# Nanobody variants against ribosomal protein uL30

The target is uL30, a protein of the large ribosomal subunit, from Actinomycetes. The site considered here is a mostly helical surface that mixes charged and hydrophobic side chains.

Target sequence: MSQLKITQVRSTIGARWKQRESLRTLGLRRIRHSVIREDNPQTRGLIAVVSHLVEVAPADASSAGTGGSKK

Starting nanobody: EVQLVESGGGLVQPGGSLRLSCAASGRTSSTIAMAWYRQAPGKGRELVAGIFSDGDTDYADSVKGRFTISRDNAKNTLYLQMNSLRPEDTAVYYCVALVLERGPYNLRPYYLDDYWGQGTLVTVSS

Backbone model:
């Protein structure tokens, strides 16, 4: 199973409603925040809407390591 | 598919109130957000208010404090309470739903699609 690290690199200022909803569904709420998501068709569809606001990189196969991040 | 039917528009005097309703039907389980847009004559469509899947809301600056968006999940109905109406609020109001849909042939990512109602006219005039 593969995972993606998705980082919000631009703020939502000026973003349209559809773009804000896509970020929220991904779990991204602030610039410089990251989430780990499964690489699946639903996630890719949400990323496509906001491709200009995020950076996407492959995550390590060790998905369990994300539990050590901030609250 | 999602079908949206707006109601509640009409003629009202400045300072008056109206409540718009939007009944949603069809495959509503994949809807991630709903909103009200409006389009004044000769102008583009603008977001008035939106409600997110987690219940959070957003409002255009021009309507903050006067308009309230809400949703009745049991009835699949979206509402817009409009108070202190001004002539500038005159527009066709559209209900909009964002739906995350599977692409054709299951060979592509899902896509985020929007469905629009036919609109309901609100006229604020003395």
């Amino acid at each position: 199973m593969s995972q993606l690290k998705i980082t919000q690199v631009r703020s939502t200022i000026g973003a349209r409603w559809k773009q804000r909803e896509s970020l929220r569904t991904l779990g991204l709420r602030r610039i410089r925040h990251s989430v780990i998501r499964e690489d699946n068709p639903q996630t890719r569809g949400l990323i496509a809407v906001v491709s200009h606001l995020v950076e996407v990189a492959p995550a390590d196969a060790s998905s369990a390591g994300t539990g050590g991040s901030k609250k | 598919e999602v079908q949206l039917v707006e109601s509640g528009g009409g003629l009202v005097q400045p300072g008056g109130s109206l409540r718009l309703s939007c009944a949603a039907s069809g495959r509503t389980s994949s809807t991630i957000a709903m909103a009200w847009y409006r389009q004044a004559p000769g102008k583009g469509r603008e977001l008035v208010a939106g409600i997110f899947s987690d219940g959070d809301t957003d409002y255009a600056d021009s309507v903050k404090g006067r308009f309230t968006i809400s949703r009745d999940n049991a009835k699949n109905t979206l509402y817009l309470q409009m108070n202190s109406l001004r002539p500038e609020d005159t527009a066709v109001y559209y209900c909009v739903a964002l739906v995350l849909e599977r692409g054709p042939y299951n060979l592509r990512p899902y896509y985020l699609d929007d469905y629009w109602g036919q609109g309901t006219l609100v006229t604020v005039s003395s």

All structures and binding outcomes described here are computed, not measured. Residues are numbered sequentially along each chain, not by an antibody scheme. Each candidate mutates the baseline, the best nanobody so far, in its binding loops (CDR1 to CDR3).

## Aspartate 58 to glutamate

Changing aspartate 58 to glutamate in CDR2 is predicted to be beneficial. The starting nanobody has no reliable placement on the target, whereas Glu58 in this candidate forms a hydrogen bond to target Trp17 and a salt bridge with target Arg20. The extra methylene may bring the carboxylate within reach of both, outweighing repulsion from nearby target Glu21. This becomes the baseline.

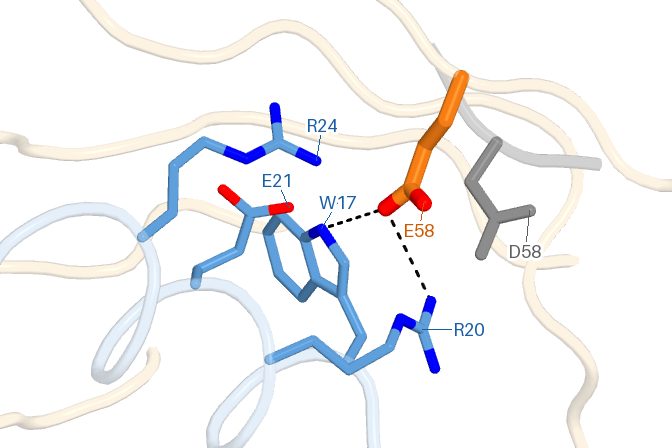
Aspartate 58 (old side chain, gray) to glutamate (new, orange), with target Trp17, Arg20, Glu21 and Arg24 in blue. These views use one predicted model apiece and draw its polar contacts as dashes; the discussion ignores those that don't recur across predictions.

## Leucine 107 to proline

With proline replacing leucine 107 in CDR3, the nanobody is less likely to bind, by the model. Leu107 makes no consistent target contact, yet the candidate's placement becomes uncertain. Contacts do not explain this, and the mutation is dropped.

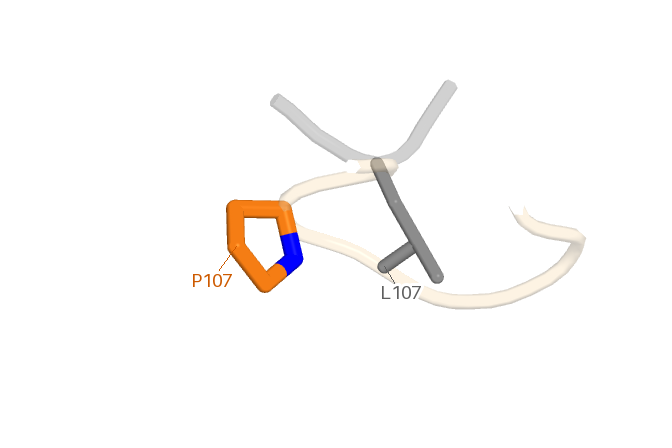
Leucine 107 to proline, with no target residue near enough to draw.

## Leucine 112 to aspartate

Leucine 112 to aspartate, in CDR3, is predicted to be severely damaging. Leu112 rests against target Lys18, Ser22 and Val49, and its backbone hydrogen-bonds to that lysine. With aspartate, no dependable complex emerges, plausibly because burying a charge in this partly nonpolar patch is costly. Leucine stays.

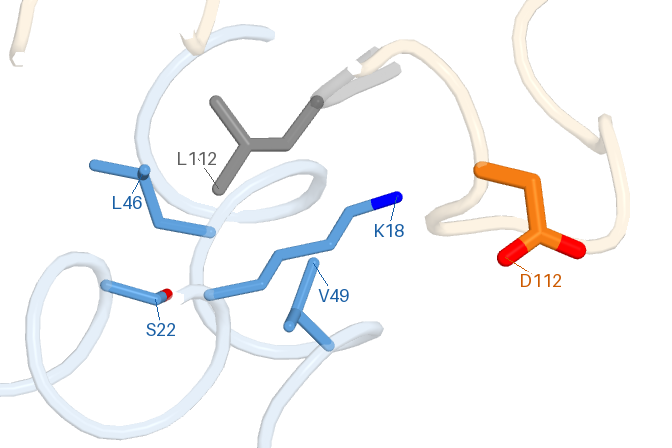
Leucine 112 to aspartate, overlaid on the baseline pose, with target Lys18, Ser22, Leu46 and Val49.

## Phenylalanine 52 to tryptophan

Enlarging phenylalanine 52 to tryptophan in CDR2 is predicted to be strongly deleterious. Phe52 lies against target Glu21, Arg24 and Thr25, while the candidate cannot be placed reliably. The larger ring may crowd this polar helix face. The baseline is unchanged.

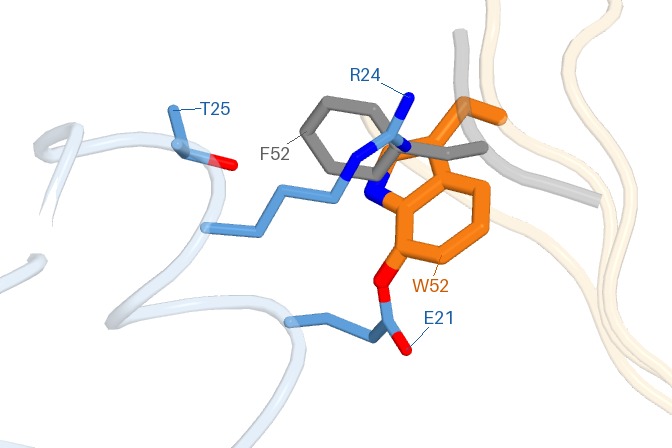
Phenylalanine 52 to tryptophan, beside target Glu21, Arg24 and Thr25.

## Proline 109 to tyrosine

Proline 109 to tyrosine makes binding less likely, by the model. In the baseline, this CDR3 proline sits against target Arg44; after mutation, the binding mode is unclear. Added bulk or lost backbone rigidity could be responsible, and proline is retained.

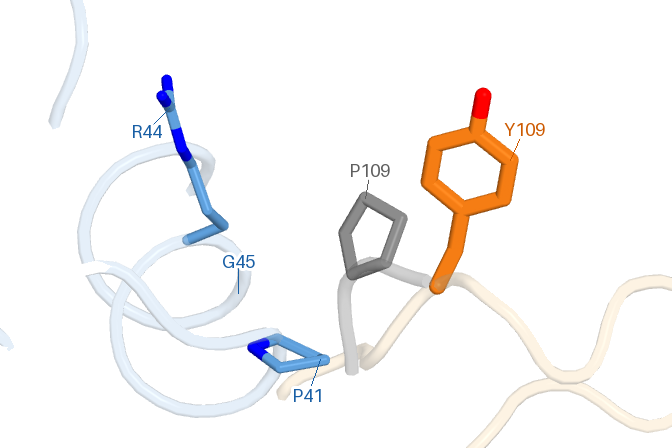
Proline 109 to tyrosine, near target Pro41, Arg44 and Gly45.

## Methionine 34 to glutamate

In CDR1, methionine 34 to glutamate is predicted to be neutral. Both residues only graze target Trp17, which may be why such different chemistry matters little at the interface. The baseline keeps methionine.

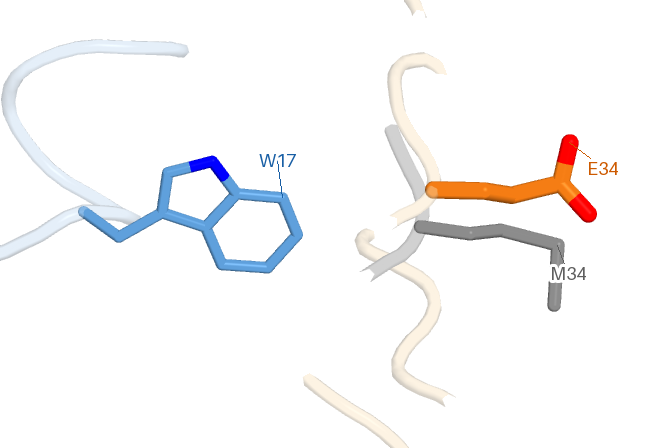
Methionine 34 to glutamate, with target Trp17.

## Tyrosine 110 to serine

Shrinking tyrosine 110 to serine in CDR3 is predicted to be deleterious. Tyr110 covers target Pro41 and Gln42 and shares a backbone-to-backbone hydrogen bond with that proline. Serine has the same backbone groups, yet gives no trustworthy pose, suggesting that the ring contributes. The mutation is not kept.

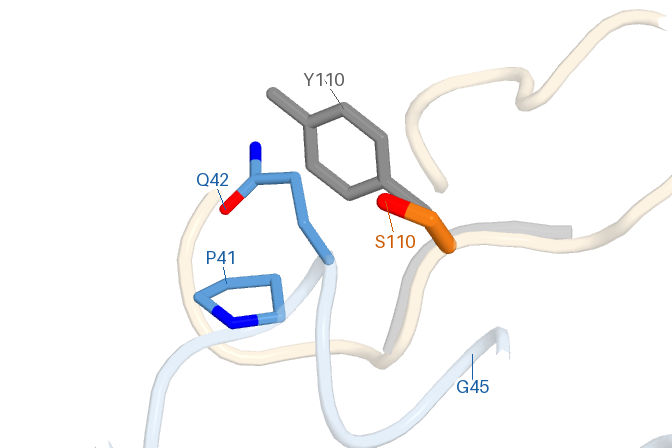
Tyrosine 110 to serine, with target Pro41, Gln42 and Gly45.

## Tyrosine 110 to valine

Valine in place of tyrosine 110 leaves the nanobody far less likely to bind, by the model. The defined fit against target Pro41 and Gln42 gives way to an uncertain complex. Hydrophobicity alone seems insufficient: valine, like serine, lacks the ring's reach and flat surface. Tyrosine stays.

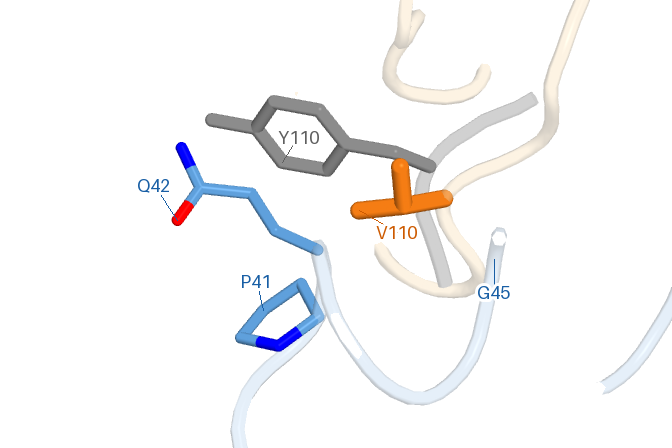
Tyrosine 110 to valine, with target Pro41, Gln42 and Gly45.

## Alanine 33 to lysine, alanine 35 to glycine, arginine 108 to tryptophan, tyrosine 110 to methionine

Together, these mutations are predicted to be highly damaging. In the baseline, both CDR1 alanines touch target Trp17, and Ala33 also meets target Glu21. Binder Arg108 skims target Pro41, which Tyr110 covers. The candidate has no reliable pose and is discarded. Either patch may be disrupted, but no single mutation can be blamed.

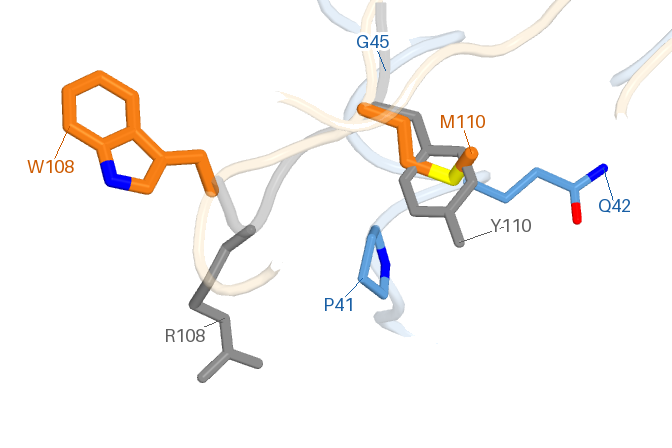
Tyrosine 110 to methionine and arginine 108 to tryptophan, with target Pro41, Gln42 and Gly45.

## Phenylalanine 52 to glycine

Phenylalanine 52 to glycine is predicted to be strongly advantageous. The ring's contacts with target Glu21, Arg24 and Thr25 dwindle to a faint touch on Glu21, and binder Ile32 loses its contact with that glutamate. Lost contacts do not themselves explain a gain. Given the tryptophan result, a reasonable inference is that bulk here hinders the nanobody from settling against the helix. This candidate becomes the baseline, carrying Gly52 and Glu58.

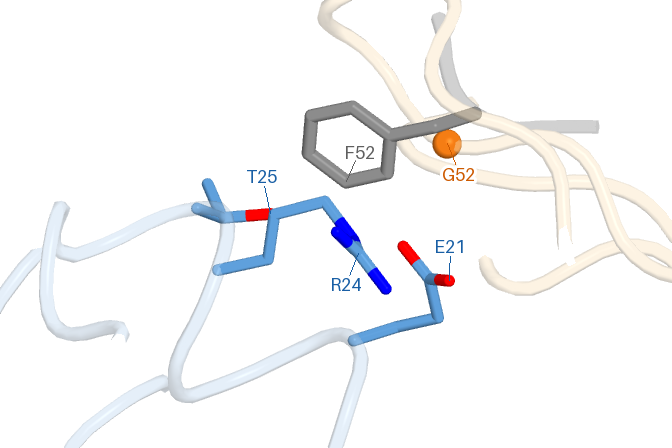
Phenylalanine 52 to glycine, beside target Glu21, Arg24 and Thr25.

## Glycine 52 to glutamine, aspartate 56 to glutamate, glutamate 58 to tyrosine, proline 109 to asparagine

This combination is much less likely to bind, by the model. Gln52 adds hydrogen bonds to target Glu21, Arg24 and Thr25, and Glu56 preserves the aspartate's salt bridges with target Arg24 and Arg29. Binder Asp54 gains a bridge to target Arg24, and binder Ile32 again meets target Glu21.

However, Tyr58 gives up the bridge to target Arg20, Asn109 leaves target Arg44, and binder Tyr110 loses its backbone bond to target Pro41. These losses, or renewed bulk at position 52, may outweigh the new bonds. The baseline stands.

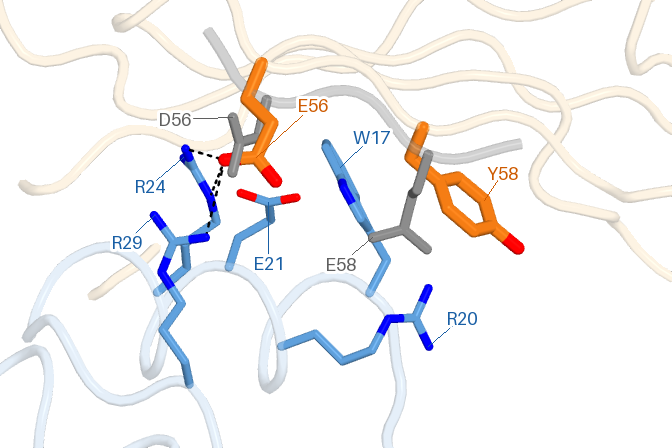
Aspartate 56 to glutamate and glutamate 58 to tyrosine, with target Trp17, Arg20, Glu21, Arg24 and Arg29.

## Aspartate 56 to glutamine, arginine 102 to proline, leucine 107 to proline, aspartate 113 to asparagine

As a group, these mutations are predicted to be beneficial. In CDR2, Gln56 trades salt bridges with target Arg24 and Arg29 for a hydrogen bond to Arg24, still lying against it. In CDR3, positions 102 and 107 have no persistent target contact before or after, and position 113 still only brushes target Lys18. Binder Pro109 leaves target Arg44, and binder Tyr110 loses its backbone bond to target Pro41.

The contacts offer no clear explanation. The prolines might stiffen the loop, although Pro107 alone is unfavorable in an earlier baseline, so no mutation earns individual credit. All four are carried forward.

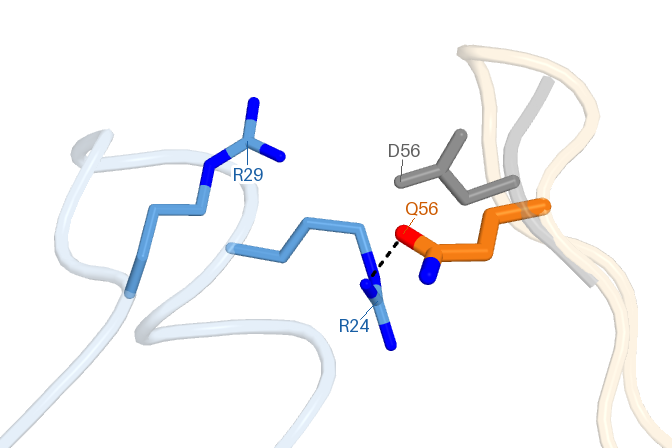
Aspartate 56 to glutamine, with target Arg24 and Arg29.

## Alanine 35 to lysine, glycine 50 to alanine, leucine 112 to tyrosine, asparagine 113 to aspartate

A strongly deleterious effect is predicted for this set. In the baseline, Ala35 abuts target Trp17 and Gly50 grazes it, while Leu112 engages target Lys18 and Val49 and Asn113 skims that lysine. The candidate's placement is unresolved. Larger side chains may crowd either patch, though their effects cannot be separated. None is kept.

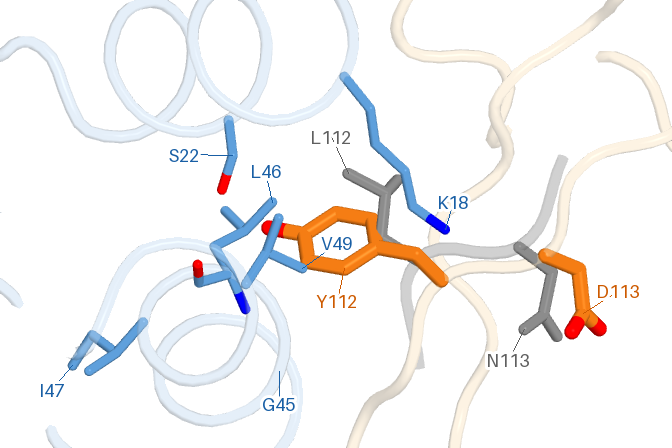
Leucine 112 to tyrosine and asparagine 113 to aspartate, overlaid on the baseline pose, with target residues including Lys18, Ser22 and Val49.

## Glycine 50 to leucine, leucine 98 to tyrosine, tyrosine 110 to serine, leucine 112 to glutamine

By the model, these mutations make binding far less likely. Baseline Leu98, in CDR3, nestles against target Trp17, Lys18 and Glu21. The candidate alters it along with the packing residues Tyr110 and Leu112, adds bulk at position 50 near target Trp17, and yields no convincing complex. Disrupted nonpolar packing is a plausible cause. The baseline holds.

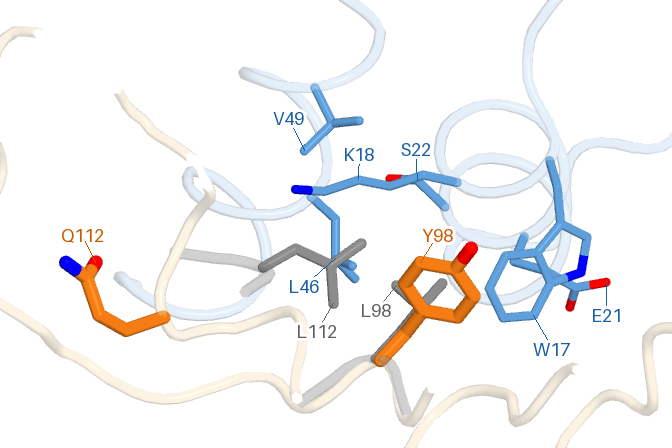
Leucine 98 to tyrosine and leucine 112 to glutamine, overlaid on the baseline pose, with target residues including Trp17, Lys18, Glu21 and Val49.

## Glycine 52 to phenylalanine, glutamine 56 to aspartate, leucine 98 to isoleucine, arginine 108 to serine

This set is predicted to be very damaging. It restores the ring near target Glu21 and the charge near target Arg24, changes side-chain branching against target Trp17, and shortens a residue grazing target Pro41. No reliable pose results. Phe52 probably contributes, given the earlier single mutation, but the others may too. The candidate is dropped.

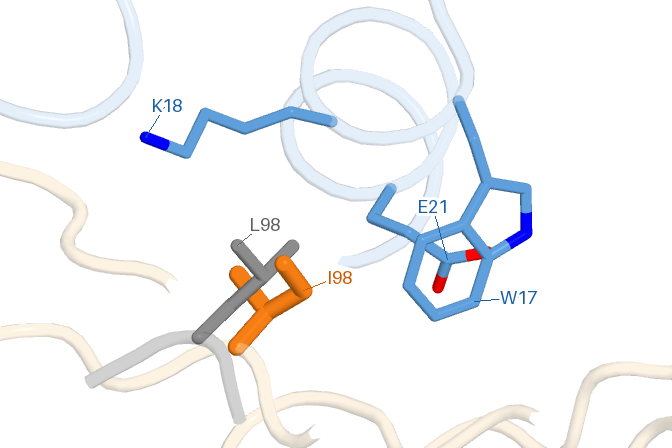
Leucine 98 to isoleucine, with target Trp17, Lys18 and Glu21.

## Isoleucine 32 to leucine, glutamate 58 to arginine, arginine 108 to lysine, tyrosine 110 to arginine

Combined, these mutations are predicted to be highly deleterious. Arg58 replaces the salt bridge to target Arg20 with neighboring positive charges. Ile32's packing against target Thr25 becomes a glancing touch of Leu32 on target Thr25 and Leu46. Lys108 still skims target Pro41, and Arg110 still covers target Pro41 and Gln42. Charge reversal is a likely contributor, though it is not tested alone. The baseline is retained.

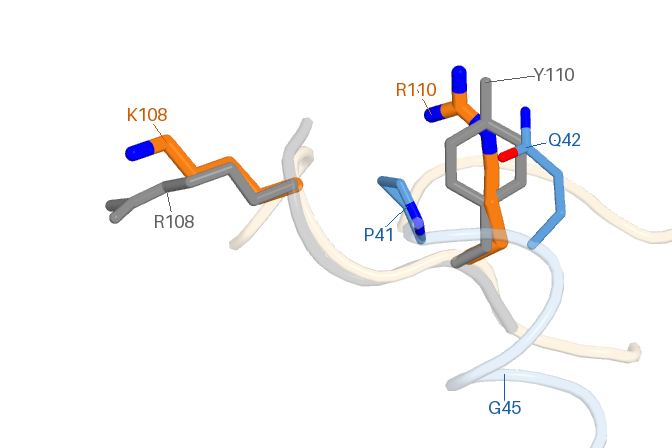
Tyrosine 110 to arginine and arginine 108 to lysine, with target Pro41, Gln42 and Gly45.

## The resulting nanobody and its interface

Best design overall: EVQLVESGGGLVQPGGSLRLSCAASGRTSSTIAMAWYRQAPGKGRELVAGIGSDGQTEYADSVKGRFTISRDNAKNTLYLQMNSLRPEDTAVYYCVALVLEPGPYNPRPYYLNDYWGQGTLVTVSS

This nanobody differs from the start by Gly52, Gln56, Glu58, Pro102, Pro107 and Asn113. By the model, it is far more likely to bind, and its interface is predicted with confidence.

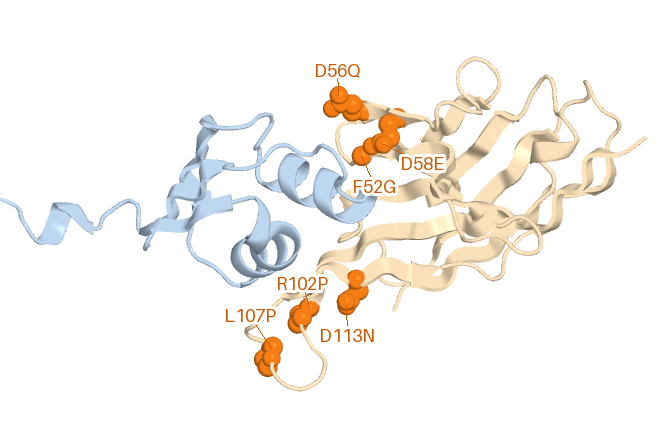
The whole final complex, with the target pale blue, the nanobody pale orange and side chains that differ from the start as orange spheres.

The predictions favor a nonpolar cradle for target Trp17, built from binder Ala33, Ala35, Val96 and Leu98 with framework Tyr37 and Leu47. Binder Leu112 spans target Lys18 and Val49, and the ring of binder Tyr110 covers target Pro41 and Gln42. Packing extends through binder Leu100 to target Gln42 and Leu46, and through binder Ile32 to target Thr25.

The target's basic residues take acidic or polar partners: binder Glu58 for Arg20, Asp114 for Lys18 and Gln56 for Arg24. On the binder, the predictions favor glycine over aromatic bulk at 52, and disfavor aspartate at 112, small residues at 110 and, less certainly, positive charge at 58 or larger residues around target Trp17.